The target is a putative RNase H-like nuclease from an unclassified Sphingobium.

Target sequence: MPLSMLPITGRREADNAVSRAYGARKCSTHTPSPARPGKISDDLYANFGRAGYVLQVQAPVLRGLVEVYPHPALVELMGAAERLPYKAGKVRSYWRNLTPAERKVQLLAQWAAISAALNTVLAGSIDATLRTDENSTGTQLKSCEDVLDAIVCAWVGTTILSGKARPFGDEKAAIWIPTTPAG

Starting minibinder sequence: MPVLDDGEKKLEEEKKIARKYFKKYGYSEEALKKVKLNFKIARKIAKKQGLPDNLIVINPSLLSKR

Backbone model:
Amino acid sequence: MPLSMLPITGRREADNAVSRAYGARKCSTHTPSPARPGKISDDLYANFGRAGYVLQVQAPVLRGLVEVYPHPALVELMGAAERLPYKAGKVRSYWRNLTPAERKVQLLAQWAAISAALNTVLAGSIDATLRTDENSTGTQLKSCEDVLDAIVCAWVGTTILSGKARPFGDEKAAIWIPTTPAG
Amino acid sequence: MPVLDDGEKKLEEEKKIARKYFKKYGYSEEALKKVKLNFKIARKIAKKQGLPDNLIVINPSLLSKR
């Protein structure tokens, strides 16, 4: 009689594969819990599949729905040793010993470096430069982070279509991560 | 009319249908705004690079239900 070998929380092989490859670089995905299973992702995939965007889990990819995760993608973009400190909501964790003003300076510097790399790999397809400064409000910073995230996701999409990304997972789900563009 | 636009028109219609499903299942106004932003940026980049705009690229952490 077959027994379920799957975690009770419903953790996917895509999550396991990313954690094996990027966990030491602090890019593990969040593990679903019994109280918060991965149901929102399953509903999302079913909804887009109904609309004609079928989830893609292996190359080649011509059309469909793809799942991405910005942290390991940014590690590959920047050639970084570990996940980048780029989330506005995490600046207190990233820079514990800095003032709020100093934390903002660090965040904006991180965004500028990422934007410059995106401008290079996107070769003028879009200007990834963010218009922020030390006077930007938390709401303005969050809006800019959303734009930056959207550009990162679109960049990963171009690497998938060009055969320069690798799927991590199985036939049920995969997270796509670009291969190192500088190398 | 050039046949070259048929693929883009079909993709735009499918994205419209996907947005309709997204609204039907109660995703927040904030999540809808992020999805629209993602589609806009992805289309612009794909067009400039001469790549098909055939993908929906989702980071599930950007989406939340109401």
């Amino acid at each position: 009689m077959p027994l379920s070998m799957l975690p009770i929380t419903g953790r996917r092989e895509a999550d396991n594969a990313v954690s094996r490859a990027y966990g030491a670089r602090k890019c593990s995905t969040h593990t679903p819990s019994p109280a918060r299973p991965g149901k929102i992702s399953d509903d999302l995939y079913a909804n887009f599949g109904r609309a004609g965007y079928v989830l893609q889990v292996q190359a080649p990819v011509l059309r469909g729905l793809v799942e991405v995760y910005p942290h390991p993608a940014l590690v590959e973009l920047m050639g970084a040793a570990e996940r980048l400190p780029y989330k506005a909501g995490k600046v207190r964790s990233y820079w514990r010993n800095l003032t709020p003003a100093e934390r903002k300076v660090q965040l904006l510097a991180q965004w500028a470096a990422i934007s410059a790399a995106l401008n290079t790999v996107l070769a003028g397809s879009i200007d990834a430069t963010l218009r922020t400064d030390e006077n930007s409000t938390g709401t303005q910073l969050k809006s800019c982070e959303d734009v930056l995230d959207a550009i990162v996701c679109a960049w990963v999409g171009t690497t998938i279509l060009s055969g320069k990304a690798r799927p991590f997972g199985d036939e049920k789900a995969a997270i796509w991560i670009p291969t190192t563009p500088a190398g | 009319m050039p046949v070259l636009d048929d693929g883009e028109k079909k993709l735009e219609e499918e994205k419209k249908i996907a947005r309709k499903y997204f609204k039907k299942y109660g995703y927040s106004e904030e999540a809808l705004k992020k999805v629209k932003l993602n589609f806009k940026i992805a289309r612009k980049i794909a067009k400039k690079q001469g790549l098909p705009d055939n993908l929906i690229v989702i980071n599930p952490s950007l989406l939340s239900k109401r």

All structures and binding outcomes described here come from prediction, and none has been measured.

## Trial 1: Y27R, L63R and K65E

Following Y27R, L63R and K65E, the binder is predicted to bind less tightly than the starting design, which remains the running best. Binder Y27, in a loop, and L63, in helix 3, originally rest against target I40 and L44, respectively. The arginines keep neither contact, and R63 lies near the like-charged target R12. Binder E65 reaches target P37, and the pose shifts. Lost hydrophobic contact and charge repulsion are both plausible causes.

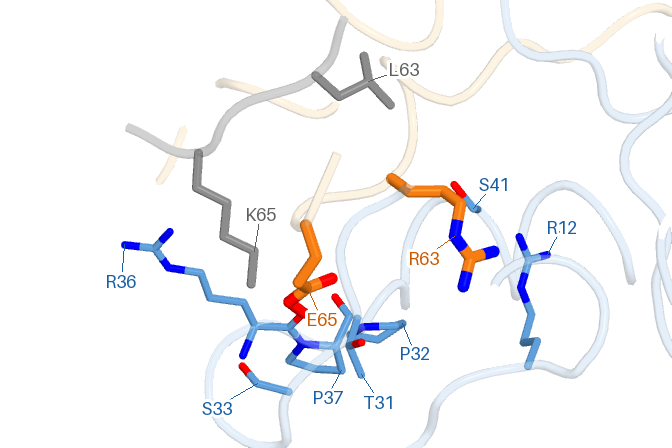
L63R and K65E near target R12 and P37, with the old binder overlaid on the new pose, old side chains gray, new ones orange and target residues blue. Dashes in these pictures mark polar contacts in a single prediction; only those that persist from model to model count as bonds in the text.

## Trial 2: I17W

In predicted binding, the I17W variant is essentially unchanged. In helix 1, isoleucine touches target A51, whereas tryptophan also covers N47 and F48. The larger ring fits without evident benefit and is not retained.

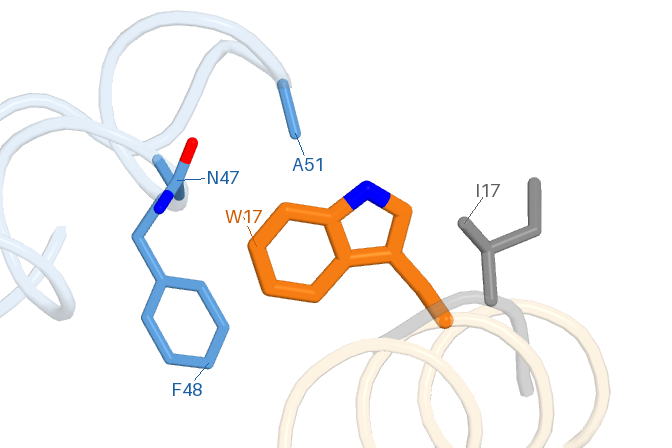
I17W beside target N47, F48 and A51, with the old binder overlaid on the new pose.

## Trial 3: N54T, L55N and I56F

Built from the running best, the N54T, L55N and I56F variant is predicted to be much the weaker binder and is discarded. The original residues lead into and begin the binder's strand, forming backbone hydrogen bonds with target G64 and V66, while L55 lies among target V66, I160 and L161. The variant cannot be placed reliably, so its contacts are unknown. A polar asparagine may suit that hydrophobic site poorly, but its effect is not isolated.

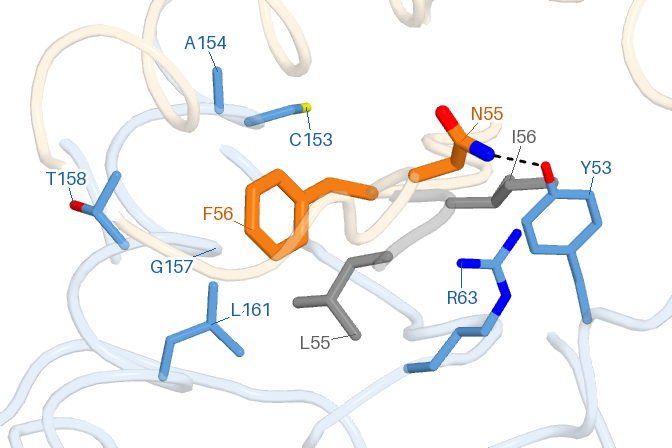
L55N and I56F with target Y53, R63, G157 and L161.

## Trial 4: K15R, K44R and I45V

The K15R, K44R and I45V variant, set against the running best, is modelled as a roughly equivalent binder and is not kept. Binder position 15, in helix 1, has no lasting contact with either side chain, and position 44, in helix 2, still only grazes target I126. Binder V45 keeps target I126 but exchanges L122 and S125 for A154, suggesting that a smaller aliphatic residue can serve here.

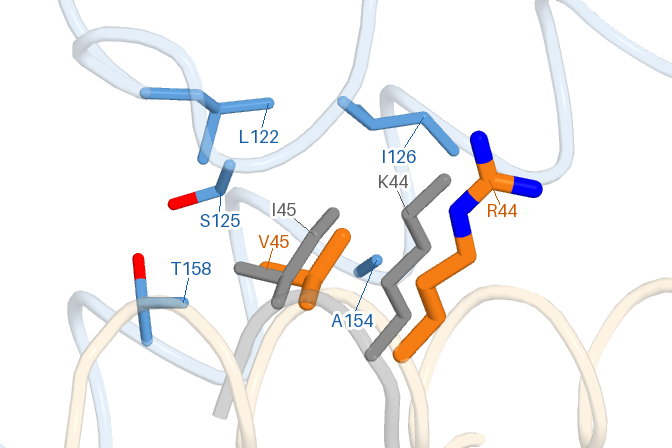
I45V and K44R near target L122, S125, I126 and A154.

## Trial 5: I56F

With I56F alone, the binder is expected to bind about as tightly as the running best, which stands. This strand residue loses target Y53 but retains F48, L65 and its backbone hydrogen bonds. The large loss in trial 3 therefore probably involves N54T or L55N, separately or in combination with the other substitutions.

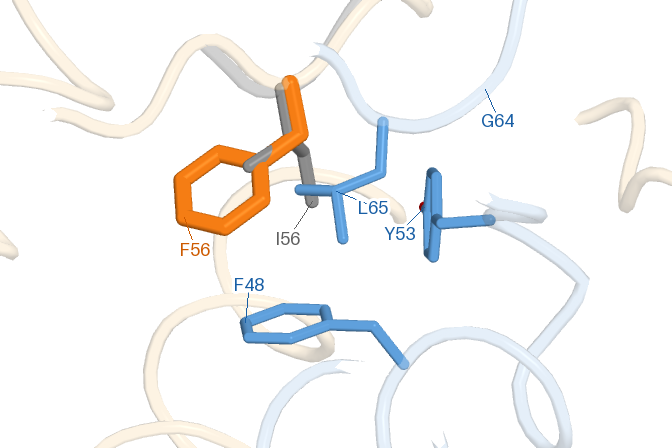
I56F with target F48, Y53, G64 and L65.

## Trial 6: Y25L

Predicted binding of the Y25L variant is improved, and it becomes the running best. The tyrosine in helix 1 has no stable partner, whereas leucine settles against target D43 and L44. Binder F22 also gains contact with target F48. The smaller, nonpolar side chain appears to fit this target helix better.

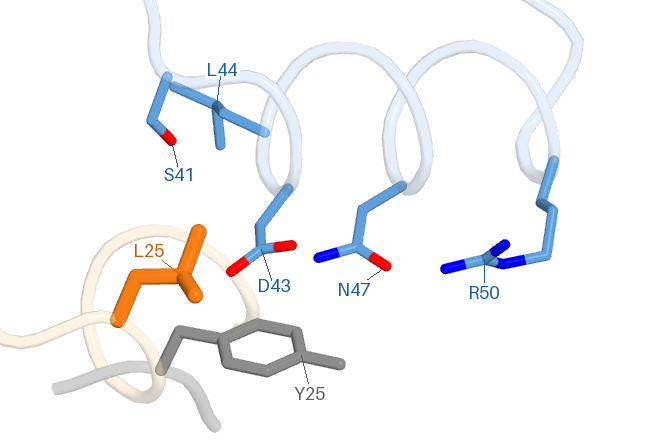
Y25L beside target D43, L44 and N47.

## Trial 7: Y21G, L55I and I56V

Derived from the running best, the Y21G, L55I and I56V variant is computed to bind neither more strongly nor more weakly, and is set aside. In helix 1, G21 nearly loses touch with target N47. On the strand, I55 meets target V61, V66 and L161, and V56 preserves the isoleucine's contacts and backbone pairing. Both are hydrophobic, β-branched residues well suited to strands, which may explain the tolerance.

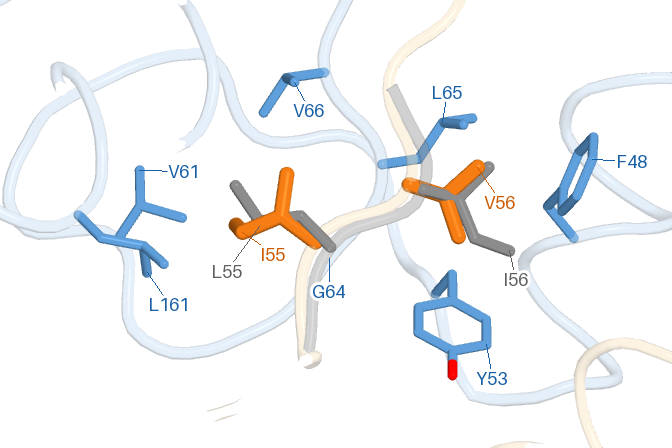
L55I and I56V among target F48, V61, L65, V66 and L161.

## Trial 8: I58L

Compared with the running best, the I58L variant is an equivalent binder in prediction and is not adopted. Leucine maintains the strand's contact with target L65 and its backbone bonds to V66 and V68, and additionally reaches F48. The preserved pairing may matter more than the exact side-chain shape.

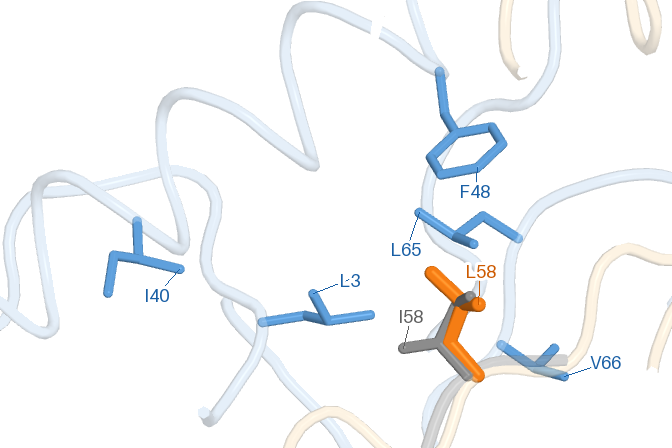
I58L near target F48, L65 and V66.

## Trial 9: A46F, Q49M and S64Y

Following A46F, Q49M and S64Y, the binder is predicted to bind more tightly, and all three substitutions are carried forward. In helix 2, F46 reaches target G157, T158 and L161, where alanine makes no lasting contact. Binder M49 trades glutamine's hydrogen bonds to target S125 and the L122 backbone for packing against L122, S125 and T158. In helix 3, Y64 newly meets target H30. Broader nonpolar coverage plausibly explains the gain, although this trial cannot apportion it.

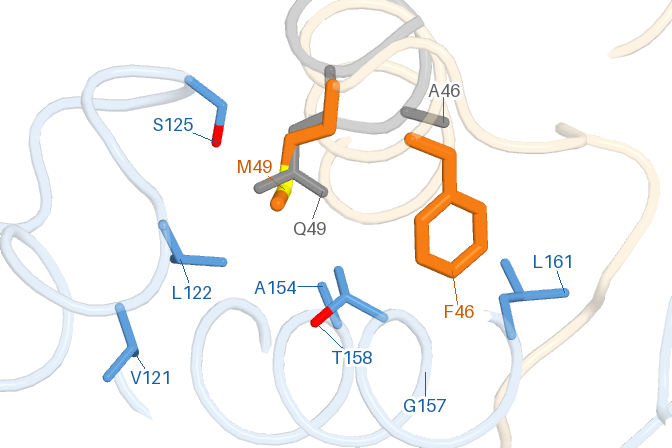
A46F and Q49M against target L122, S125, G157, T158 and L161.

## Trial 10: Y64A

In modelled binding, the Y64A variant is about unchanged, and the running best keeps Y64. Alanine gives up the contact between helix 3 and target H30 at no apparent cost, implying that the preceding gain comes mainly from A46F, Q49M or both.

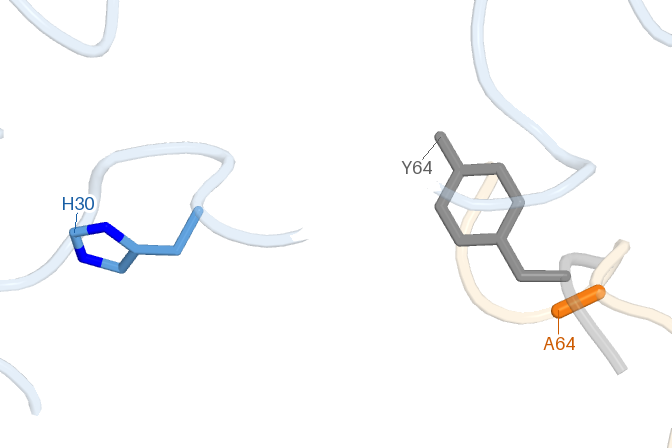
Y64A beside target H30.

## Trial 11: L51E

The L51E variant, built from the running best, is predicted to be the weaker binder and is dropped. In the loop before the strand, leucine lies against target T158 and L161, while glutamate retains only L161. Helix 1 contacts also rearrange, with binder I17 leaving target F48 and A51. Placing a carboxylate against a largely nonpolar surface probably carries a desolvation cost.

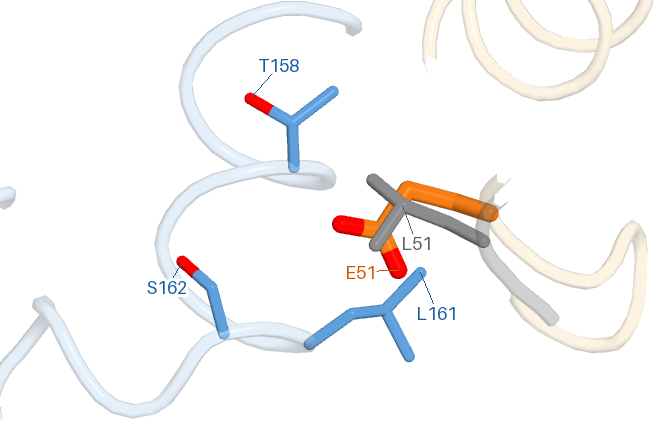
L51E near target T158, L161 and S162.

## Trial 12: N38I, F46N and L55M

Set against the running best, the N38I, F46N and L55M variant is computed to be a weaker binder and is not retained. In helix 2, I38 adds target C153 to the existing A150 contact. On the strand, M55 exchanges target R63 and G64 for V61, G157 and I160. Binder N46, however, merely brushes target T158 and L161, which phenylalanine covers. Loss of the aromatic ring is a likely cause, though the other substitutions may contribute.

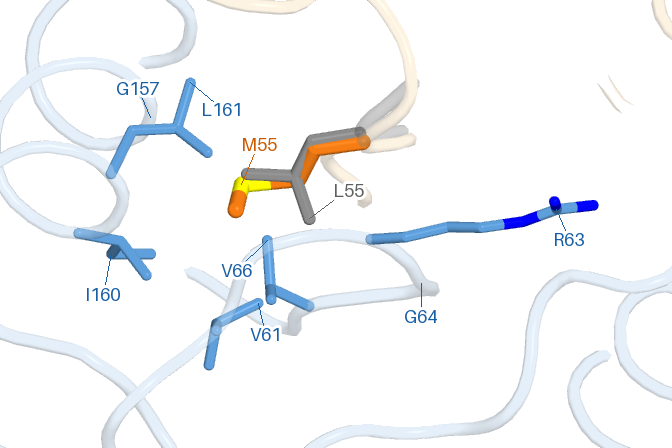
L55M among target V61, V66, G157, I160 and L161.

## Trial 13: K34Y, I41V and V57W

After K34Y, I41V and V57W, the binder is expected to bind far less tightly, so the running best stands. In helix 2, Y34 removes a positive charge near target K142 and touches D146 and D149, while V41 loses target V147. On the strand, W57 keeps target V66, V68 and C153 and adds A154, and contacts shift along helix 1. These changes do not readily explain so large a loss, although tryptophan may crowd the site that valine occupies.

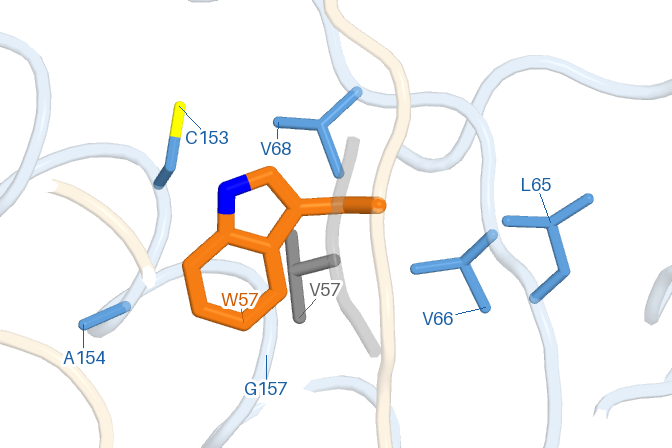
V57W with target V66, V68, C153 and A154.

## Trial 14: K34Y, I45W and N59M

Predicted binding of the K34Y, I45W and N59M variant is severely impaired, and it is discarded. Binder Y34 still touches target D146. Binder W45 retains target L122 and I126, reaches T129 and hydrogen-bonds to the A123 backbone. Just beyond the strand, M59 loses target P70 and only skims V68, while binder L25 moves from target D43 and L44 to I40. The bulky tryptophan may disturb how the binder sits, but N59M could also be responsible, as could K34Y, which is shared with trial 13.

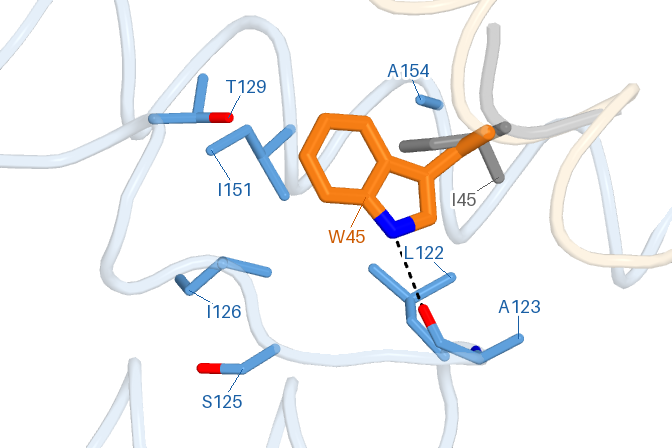
I45W near target L122, A123, I126 and T129.

## Trial 15: N38S

Made from the running best, the N38S variant is modelled as neither a stronger nor a weaker binder and is not kept. Asparagine in helix 2 rests on target A150, whereas serine makes only glancing contact with A150 and C153. Close packing at this position seems dispensable.

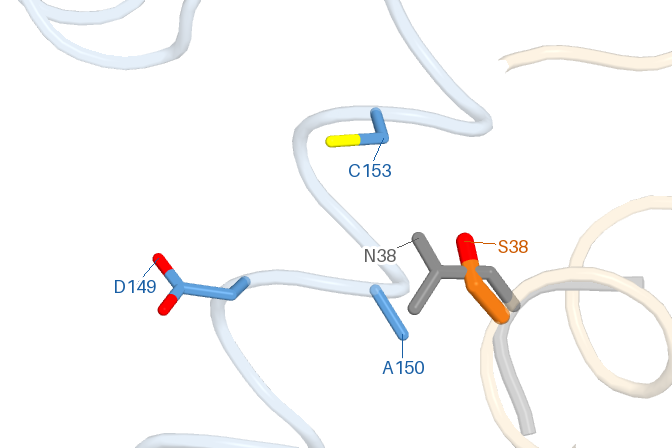
N38S beside target D149, A150 and C153.

## Trial 16: Y21W

Against the running best, the Y21W variant is predicted to be an equivalent binder and is not adopted. Tryptophan in helix 1 keeps target N47 and gains L44, but binder L25 loses its own contact with L44, so the changes may offset each other.

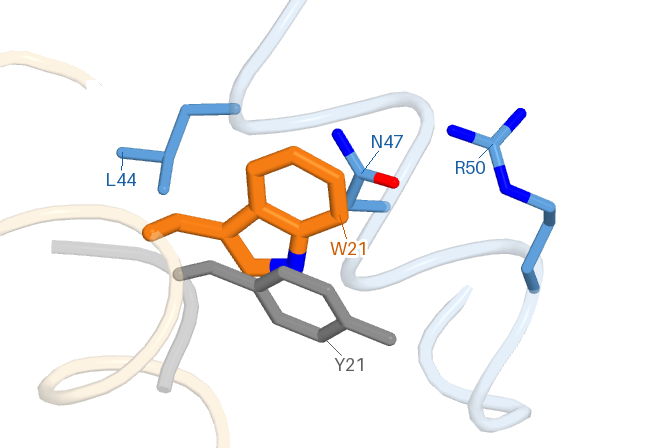
Y21W with target L44, N47 and R50.

## The final design and the target's preferences

The best design overall comes from trial 9. It carries Y25L, A46F, Q49M and S64Y and is predicted to bind better than the starting design, with a confidently modelled interface.

Final sequence: MPVLDDGEKKLEEEKKIARKYFKKLGYSEEALKKVKLNFKIARKIFKKMGLPDNLIVINPSLLYKR

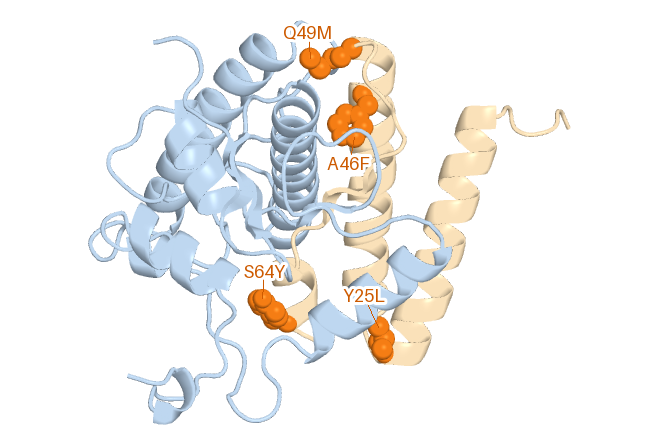
The final complex, with the target pale blue, the binder pale orange and the side chains changed by Y25L, A46F, Q49M and S64Y as orange spheres.

The predictions favor a hydrophobic binder strand at positions 55 to 58 that pairs with the backbone of target G64, V66 and V68. Modest nonpolar exchanges are tolerated at 55, 56 and 58, while valine remains the supported choice at 57. In helix 2, they favor aliphatic residues at 41 and 45, facing target I151 and I126, and the combination of F46 and M49, which together with loop residue L51 covers target L122, T158 and L161. In helix 1, leucine is preferred to tyrosine at 25, against target D43 and L44. Binder positions 17, 21, 38 and 64 appear permissive, and added contacts alone do not ensure better predicted binding.

The clearest substitution to avoid is glutamate at binder position 51. The predictions also disfavor variants with charged or polar replacements at 27, 46, 55 and 63, and those with tryptophan at 45 or 57 alongside K34Y, although this evidence comes only from combined substitutions. Overall, they favor extending nonpolar coverage of the target's helices while preserving the strand pairing and keeping the central side chains moderate in size.